Mutations in a minibinder directed at an isochorismatase-like protein

Target, an isochorismatase-like domain-containing protein from Rhodospirillales: MLLSPERSTLVVVDVQERLAPAVHEAGRVVRNAGILLDSAGALGIPVLASEQYPRGLGVTVPTLRERLPADAVFEKIHFACTGEPGFAQRLDTFGRDQIVVCGMEAHVCVLQTVLGLRAMGRTVYLVADAVSSRAPANVELAIARMRANGVEIVSTEMVVFEWLQRAGTPAFKTLSTLIK

Starting design, a 69-residue minibinder: NEYIEELRRDIRDLIDELYDAVQEAIRNGDSVDELIKDAMGLYGIALFFEFYEFLDVLEDIYREAKRNQ

Predicted starting complex, target first:
């Protein structure tokens, strides 16, 4: 199913100041999550960002935090976002049935969140070039497991172009500069 | 490296603060529910970064808080 801006929510998982430096290719994750956040903002797509125990791991990295709506961040101690009592309720308030997920670690909080959303019957898209882990092998295993469980595997550019739908719109002019 | 050692030091300080907070809550008859969450959060970080020296003390803090929940 193609992504549409009217049906999508973006979830950014645990891209935190004290976690990101330990993660393989964290710069790519931050850059691509930034593109997704800018695109979501331009298209009115609601966003949530999780923070695993930020007293210890710090808050969402500055470059992403500045792109987040004031009330988009939630704290958690479960690895899965779906394990926190308020997450599904918060997600349901958006009335969106396409869940786009990025962040870290691909094989822990991301994987458990994605599979939890699938168990709830949600349509989930994993942005493969906007996730990572400390070890690259765990990224590959996590993506393979998610694909085997009906998760759509996409790239940042695929998400942006599907949300845009066609060239020549004001949004296209703005967002095409982000992906160059 | 310096980043990991700084984090280790800060996590140790949080564990010490948690221990004191649990003892005070028990003494005063205050709720320990949020302190149990702190113990779980710190335990996850200790596992993630392989700070195995903290696991026993965190388990002890968690168990004592649970007994007073």

The site on the target combines nonpolar and aromatic residues, including L19, P21, Y53, L57, I77 and F79, with the basic R18, R55 and R134. Binder helix 1 lies against the target's R18, P21 and G56, while helix 2 reaches from I77 past Y53 and L57 to R134. All structures and binding outcomes here are computed predictions, and none comes from an experiment. Mutations are always in the binder, and each mutant is built on and compared with the template, the best design so far.

The mutant with E17M, G41S and I45M is expected to be a much weaker binder. It cannot be placed reliably on the target. In the template, helix 2 residue I45 rests on the target's Y53, G56 and L57, while G41 grazes target Y53 and I77, and E17 grazes target R55. A side chain at 41 or a longer one at 45 may disturb this fit.

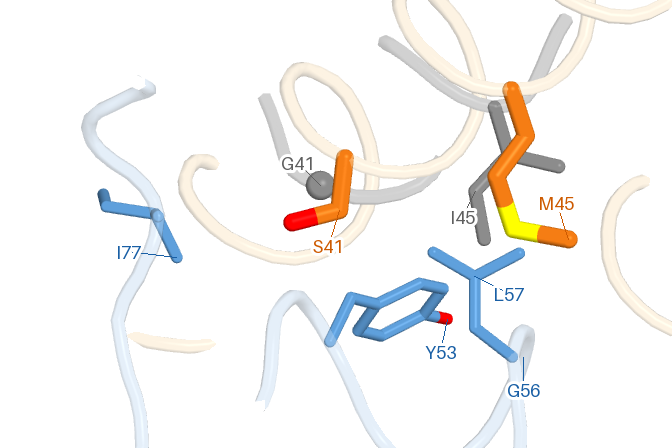
I45M and G41S near target Y53, G56, L57 and I77, with old side chains in gray, new ones in orange and target residues in blue. Here and below, any dashes link polar atoms that lie close in one sampled model; the text counts only contacts that most of the models share.

With D38N and M40R, predicted affinity is lower. On helix 2, D38 forms a hydrogen bond to target Y53 and a salt bridge to target R55. The neutral asparagine still touches Y53 but makes neither bond. R40 keeps methionine's contact with target I77, so the loss at 38 is the likelier cause.

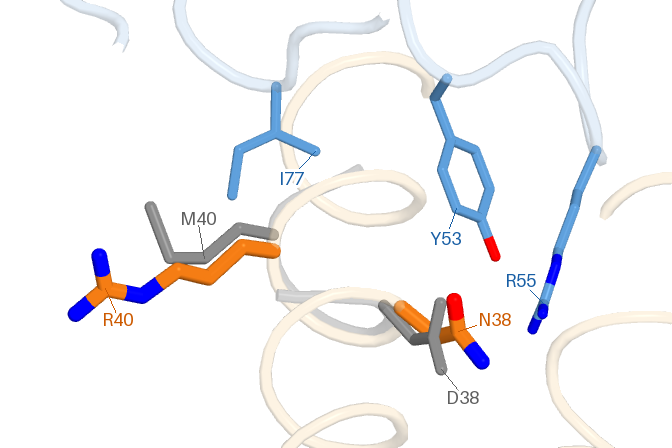
D38N and M40R beside target Y53, R55 and I77.

Pairing D10E with L42V lowers predicted affinity. The longer acid on helix 1 retains the salt bridge to target R18 but no longer nestles against it. On helix 2, valine meets target Y53 as leucine does, perhaps less fully. A new contact between binder F48 and target V108 evidently does not compensate.

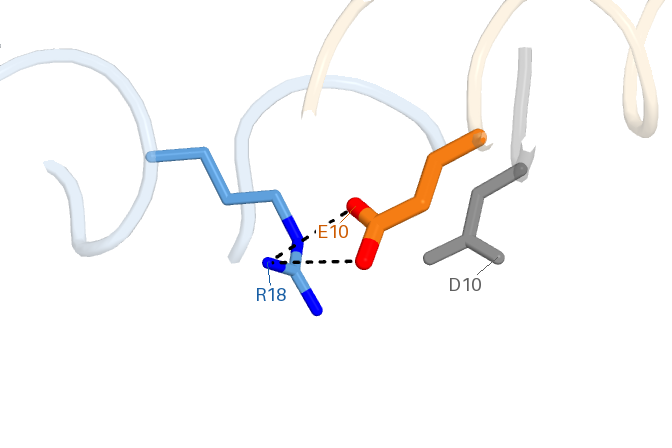
D10E beside target R18.

I11Q and L42F give what is expected to be a far weaker binder. No dependable binding arrangement emerges. The template's I11, on helix 1, covers target G56, and its L42 meets target Y53. A polar amide may be a poor cover for the glycine, and a phenyl ring may crowd the tyrosine.

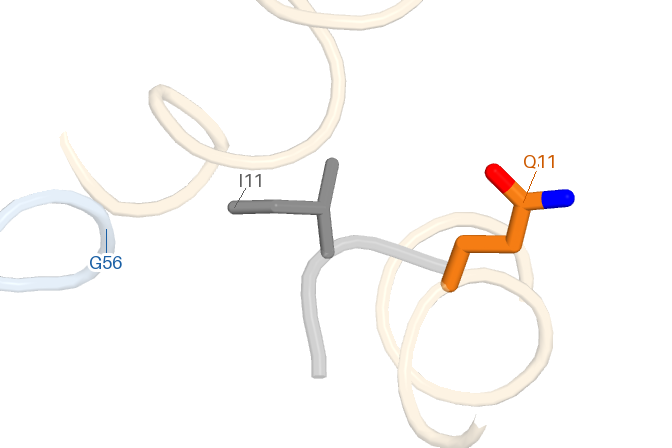
I11Q near target G56, with the mutant overlaid on the template's pose.

For K37L with F49S, predicted affinity is much lower. The mutant's position on the target is uncertain. In the template, helix 2 residues K37 and F49 lie against target I77 and L57, respectively. Leucine could plausibly keep the former contact, whereas serine removes a large nonpolar surface, which points tentatively to F49S.

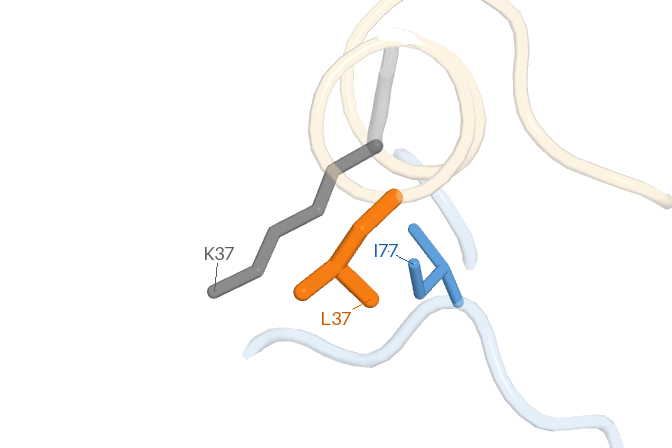
K37L near target I77, superimposed on the template's pose.

The mutant with K37Y and Y43M is expected to be a stronger binder. Where lysine rests only on target I77, tyrosine also reaches Y53 and E75 and forms a hydrogen bond to E75. A ring tipped with a hydroxyl seems suited to this nonpolar patch with an acidic edge. Neither residue at 43 holds a lasting target contact, suggesting that K37Y matters more, although it is not tested alone. Both mutations enter the template.

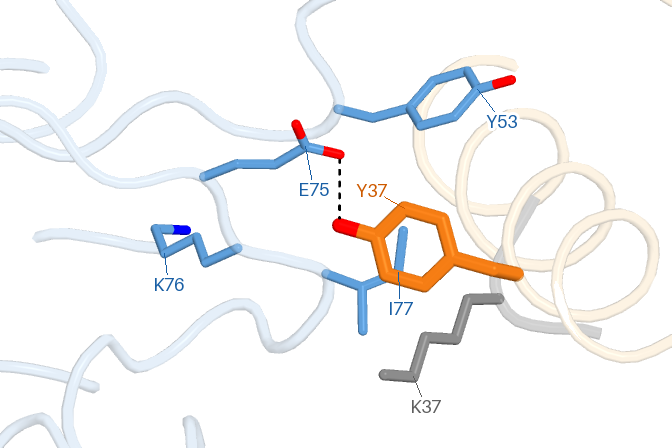
K37Y among target Y53, E75, K76 and I77.

Combining E6D, I45R and F49L makes predicted affinity far lower. The complex cannot be modelled with confidence. The template's E6 only brushes target R18, but I45 sits on target Y53, G56 and L57, and F49 on target L19, A22 and L57. Arginine would put a charge into this largely nonpolar region, and leucine would offer less surface than the ring.

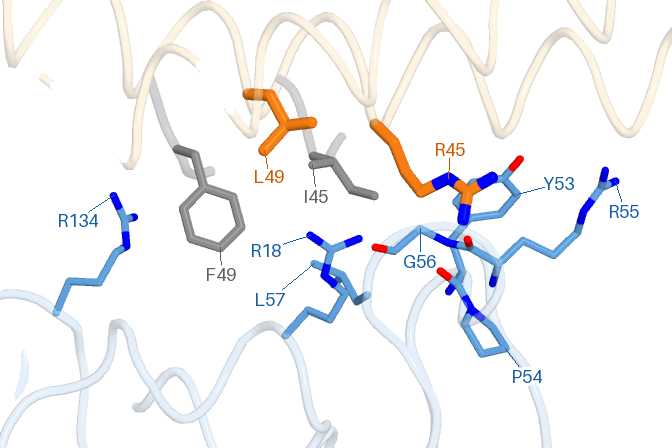
I45R and F49L overlaid on the template's pose, near target R18, Y53, G56, L57 and R134.

G44V with F48Y is expected to yield a weaker binder. On helix 2, valine turns glycine's marginal contact with target F79 into a fuller one. Tyrosine at 48 keeps target F79 and the backbone hydrogen bond to target R134, but trades target V108 for L57. The hydroxyl may be poorly accommodated, or the branched valine may displace the helix.

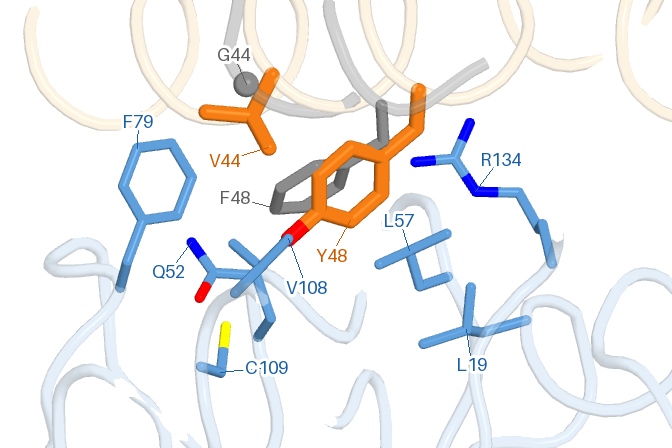
F48Y and G44V with target L57, F79, V108 and R134.

Predicted affinity is much lower with Y3F, L7V and G41L. The mutant has no well-defined placement. In the template, Y3 touches target R18 and P21 and donates a hydrogen bond to the R18 backbone, which a phenylalanine side chain cannot do. Valine shortens the side chain at 7 that meets target R18, and leucine at 41 may not fit beside target Y53 and I77.

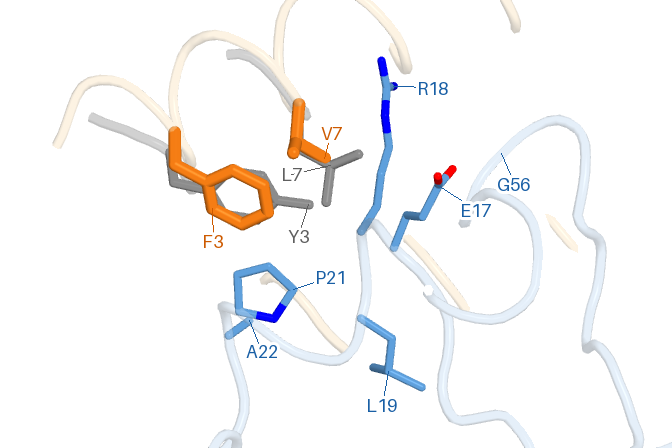
Y3F and L7V near target R18 and P21.

With I4V and G44S, predicted affinity is higher. Position 4 gives up a faint contact with target A22, while serine at 44 lightly touches target Q52 and I77 in addition to F79. Binder Y3 meanwhile loses its hold on target R18, including the hydrogen bond. A small polar group may suit position 44, but these contacts do not clearly explain the gain. Both mutations are carried forward.

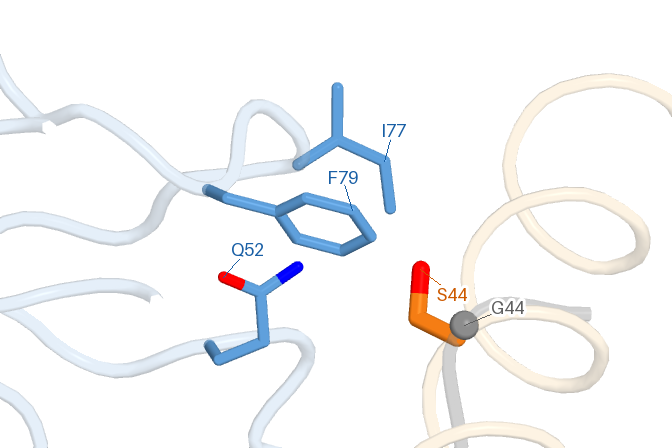
G44S beside target Q52, I77 and F79.

Y37R and the reversion S44G leave predicted affinity about the same. Arginine exchanges tyrosine's contacts with target Y53, E75 and I77 for a salt bridge to target E84, and glycine only skims target F79. Elsewhere, binder D10 settles against target R18, and binder F48 leaves target Q52 and L57. The new ion pair may offset the losses. The template keeps Y37 and S44.

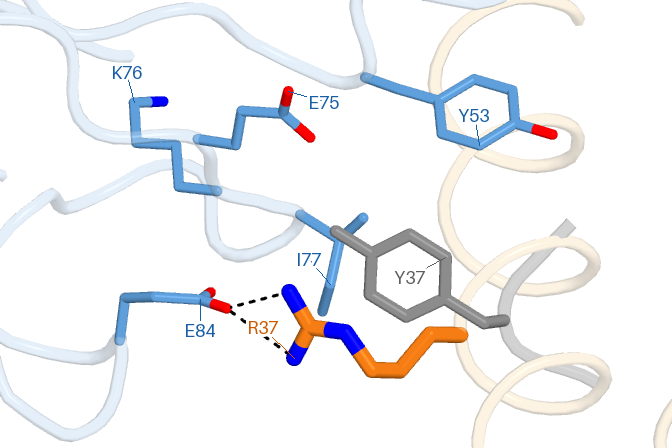
Y37R with target Y53, E75, I77 and E84.

The D38E and E50N mutant is expected to be a weaker binder. Glutamate at 38 preserves the bonds to target Y53 and R55 and adds packing against R55, but binder Y37 loses contact with Y53. The longer acid may therefore unsettle its neighbour. Loop position 50 stays at the fringe of target R134, where removing a negative charge could also cost some attraction.

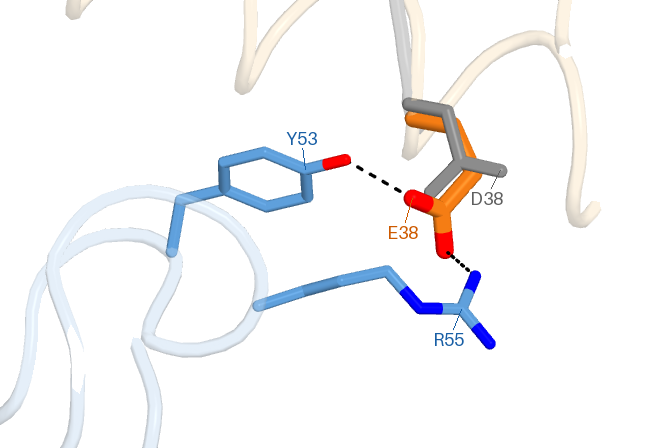
D38E beside target Y53 and R55.

Together, L7V, I45V and F49N lower predicted affinity sharply. No reliable model of the complex results. All three shrink nonpolar side chains at the interface: L7 on target R18, I45 on target Y53, G56 and L57, and F49 on target L19, A22 and L57. Lost hydrophobic burial is a reasonable explanation, though it cannot be assigned to one mutation.

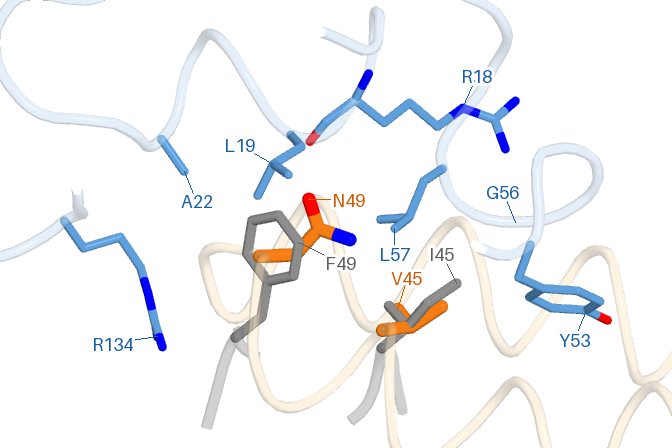
F49N and I45V near target L19, A22, Y53, G56 and L57.

G41F with L47W is expected to produce a much weaker binder. Its binding geometry is unresolved. The template's L47 has no persistent contact with the target, whereas G41 passes close to target Y53 and I77. A phenyl ring there probably holds helix 2 off the surface, consistent with the mutants carrying serine or leucine at 41.

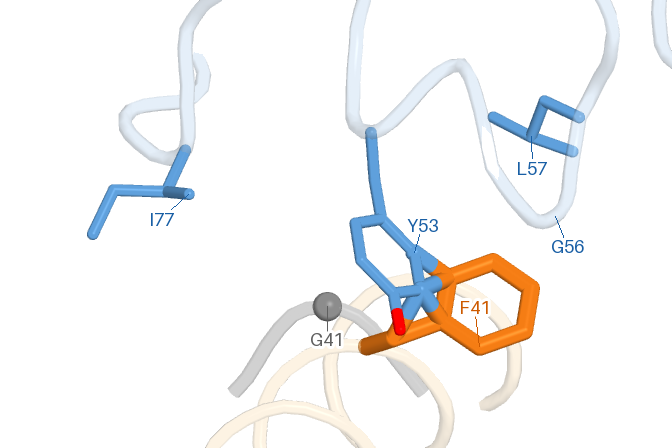
G41F among target Y53, G56, L57 and I77.

For Y3A, F48L and L55Y, predicted affinity is higher. Alanine keeps tyrosine's contact with target P21. Leucine at 48 retains target F79 and the backbone hydrogen bond to target R134, while exchanging target Q52 and L57 for V108. Binder I11 regains target G56, and binder I45 loses target Y53. Leucine may fit this recess better than a ring, but Y3A could contribute, as could L55Y on helix 3, despite having no sustained target contact. All three are kept.

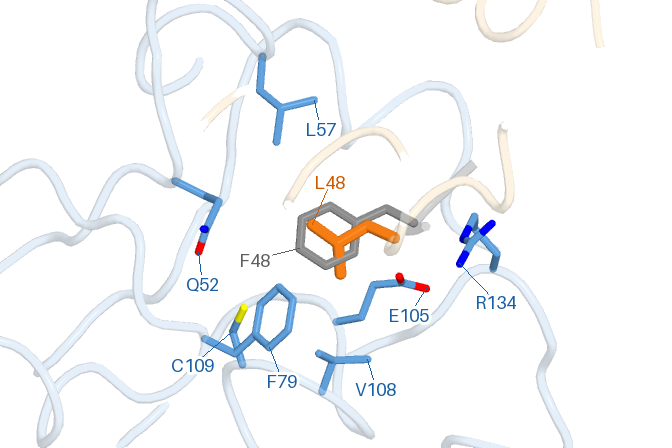
F48L with target Q52, L57, F79, V108 and R134.

The best design overall carries Y3A, I4V, K37Y, Y43M, G44S, F48L and L55Y, and is expected to be a much stronger binder than the starting design: NEAVEELRRDIRDLIDELYDAVQEAIRNGDSVDELIYDAMGLMSIALLFEFYEFYDVLEDIYREAKRNQ

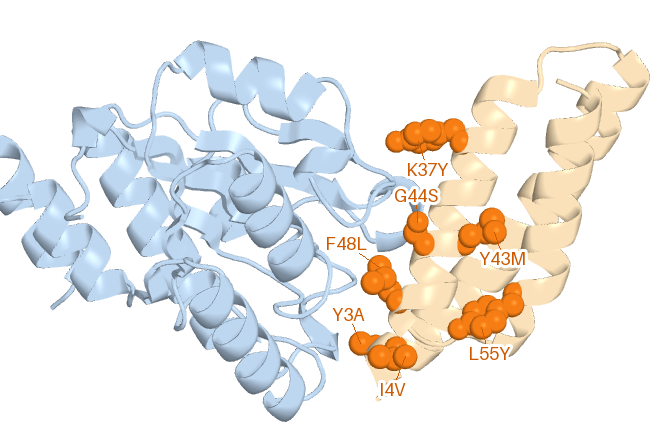
The final complex, with the target in pale blue, the binder in pale orange and side chains that differ from the start as orange spheres.

The final interface is modelled with confidence, and binder helix 2 carries most of it. There the predictions favor hydrophobic side chains: M40 on target I77, L42 on target Y53, I45 on target G56 and L57, L48 on target F79 and V108, and F49 on target L19, A22 and L57. Among polar groups, they favor aspartate at 38 for target Y53 and R55, and tyrosine at 37 for target E75, with arginine a possible alternative. Position 44 appears best kept small, and its serine finally forms a hydrogen bond to the backbone of target I77. Nearer the binder's N terminus, N1 and A3 meet target P21, L7 and D10 hold target R18, and I11 covers target G56.

Because every mutant combines several mutations, the lessons for single positions remain inferences. The predictions favor keeping glycine at 41 and the short acids at 10 and 38, and avoiding polar or charged replacements at 11, 45 and 49.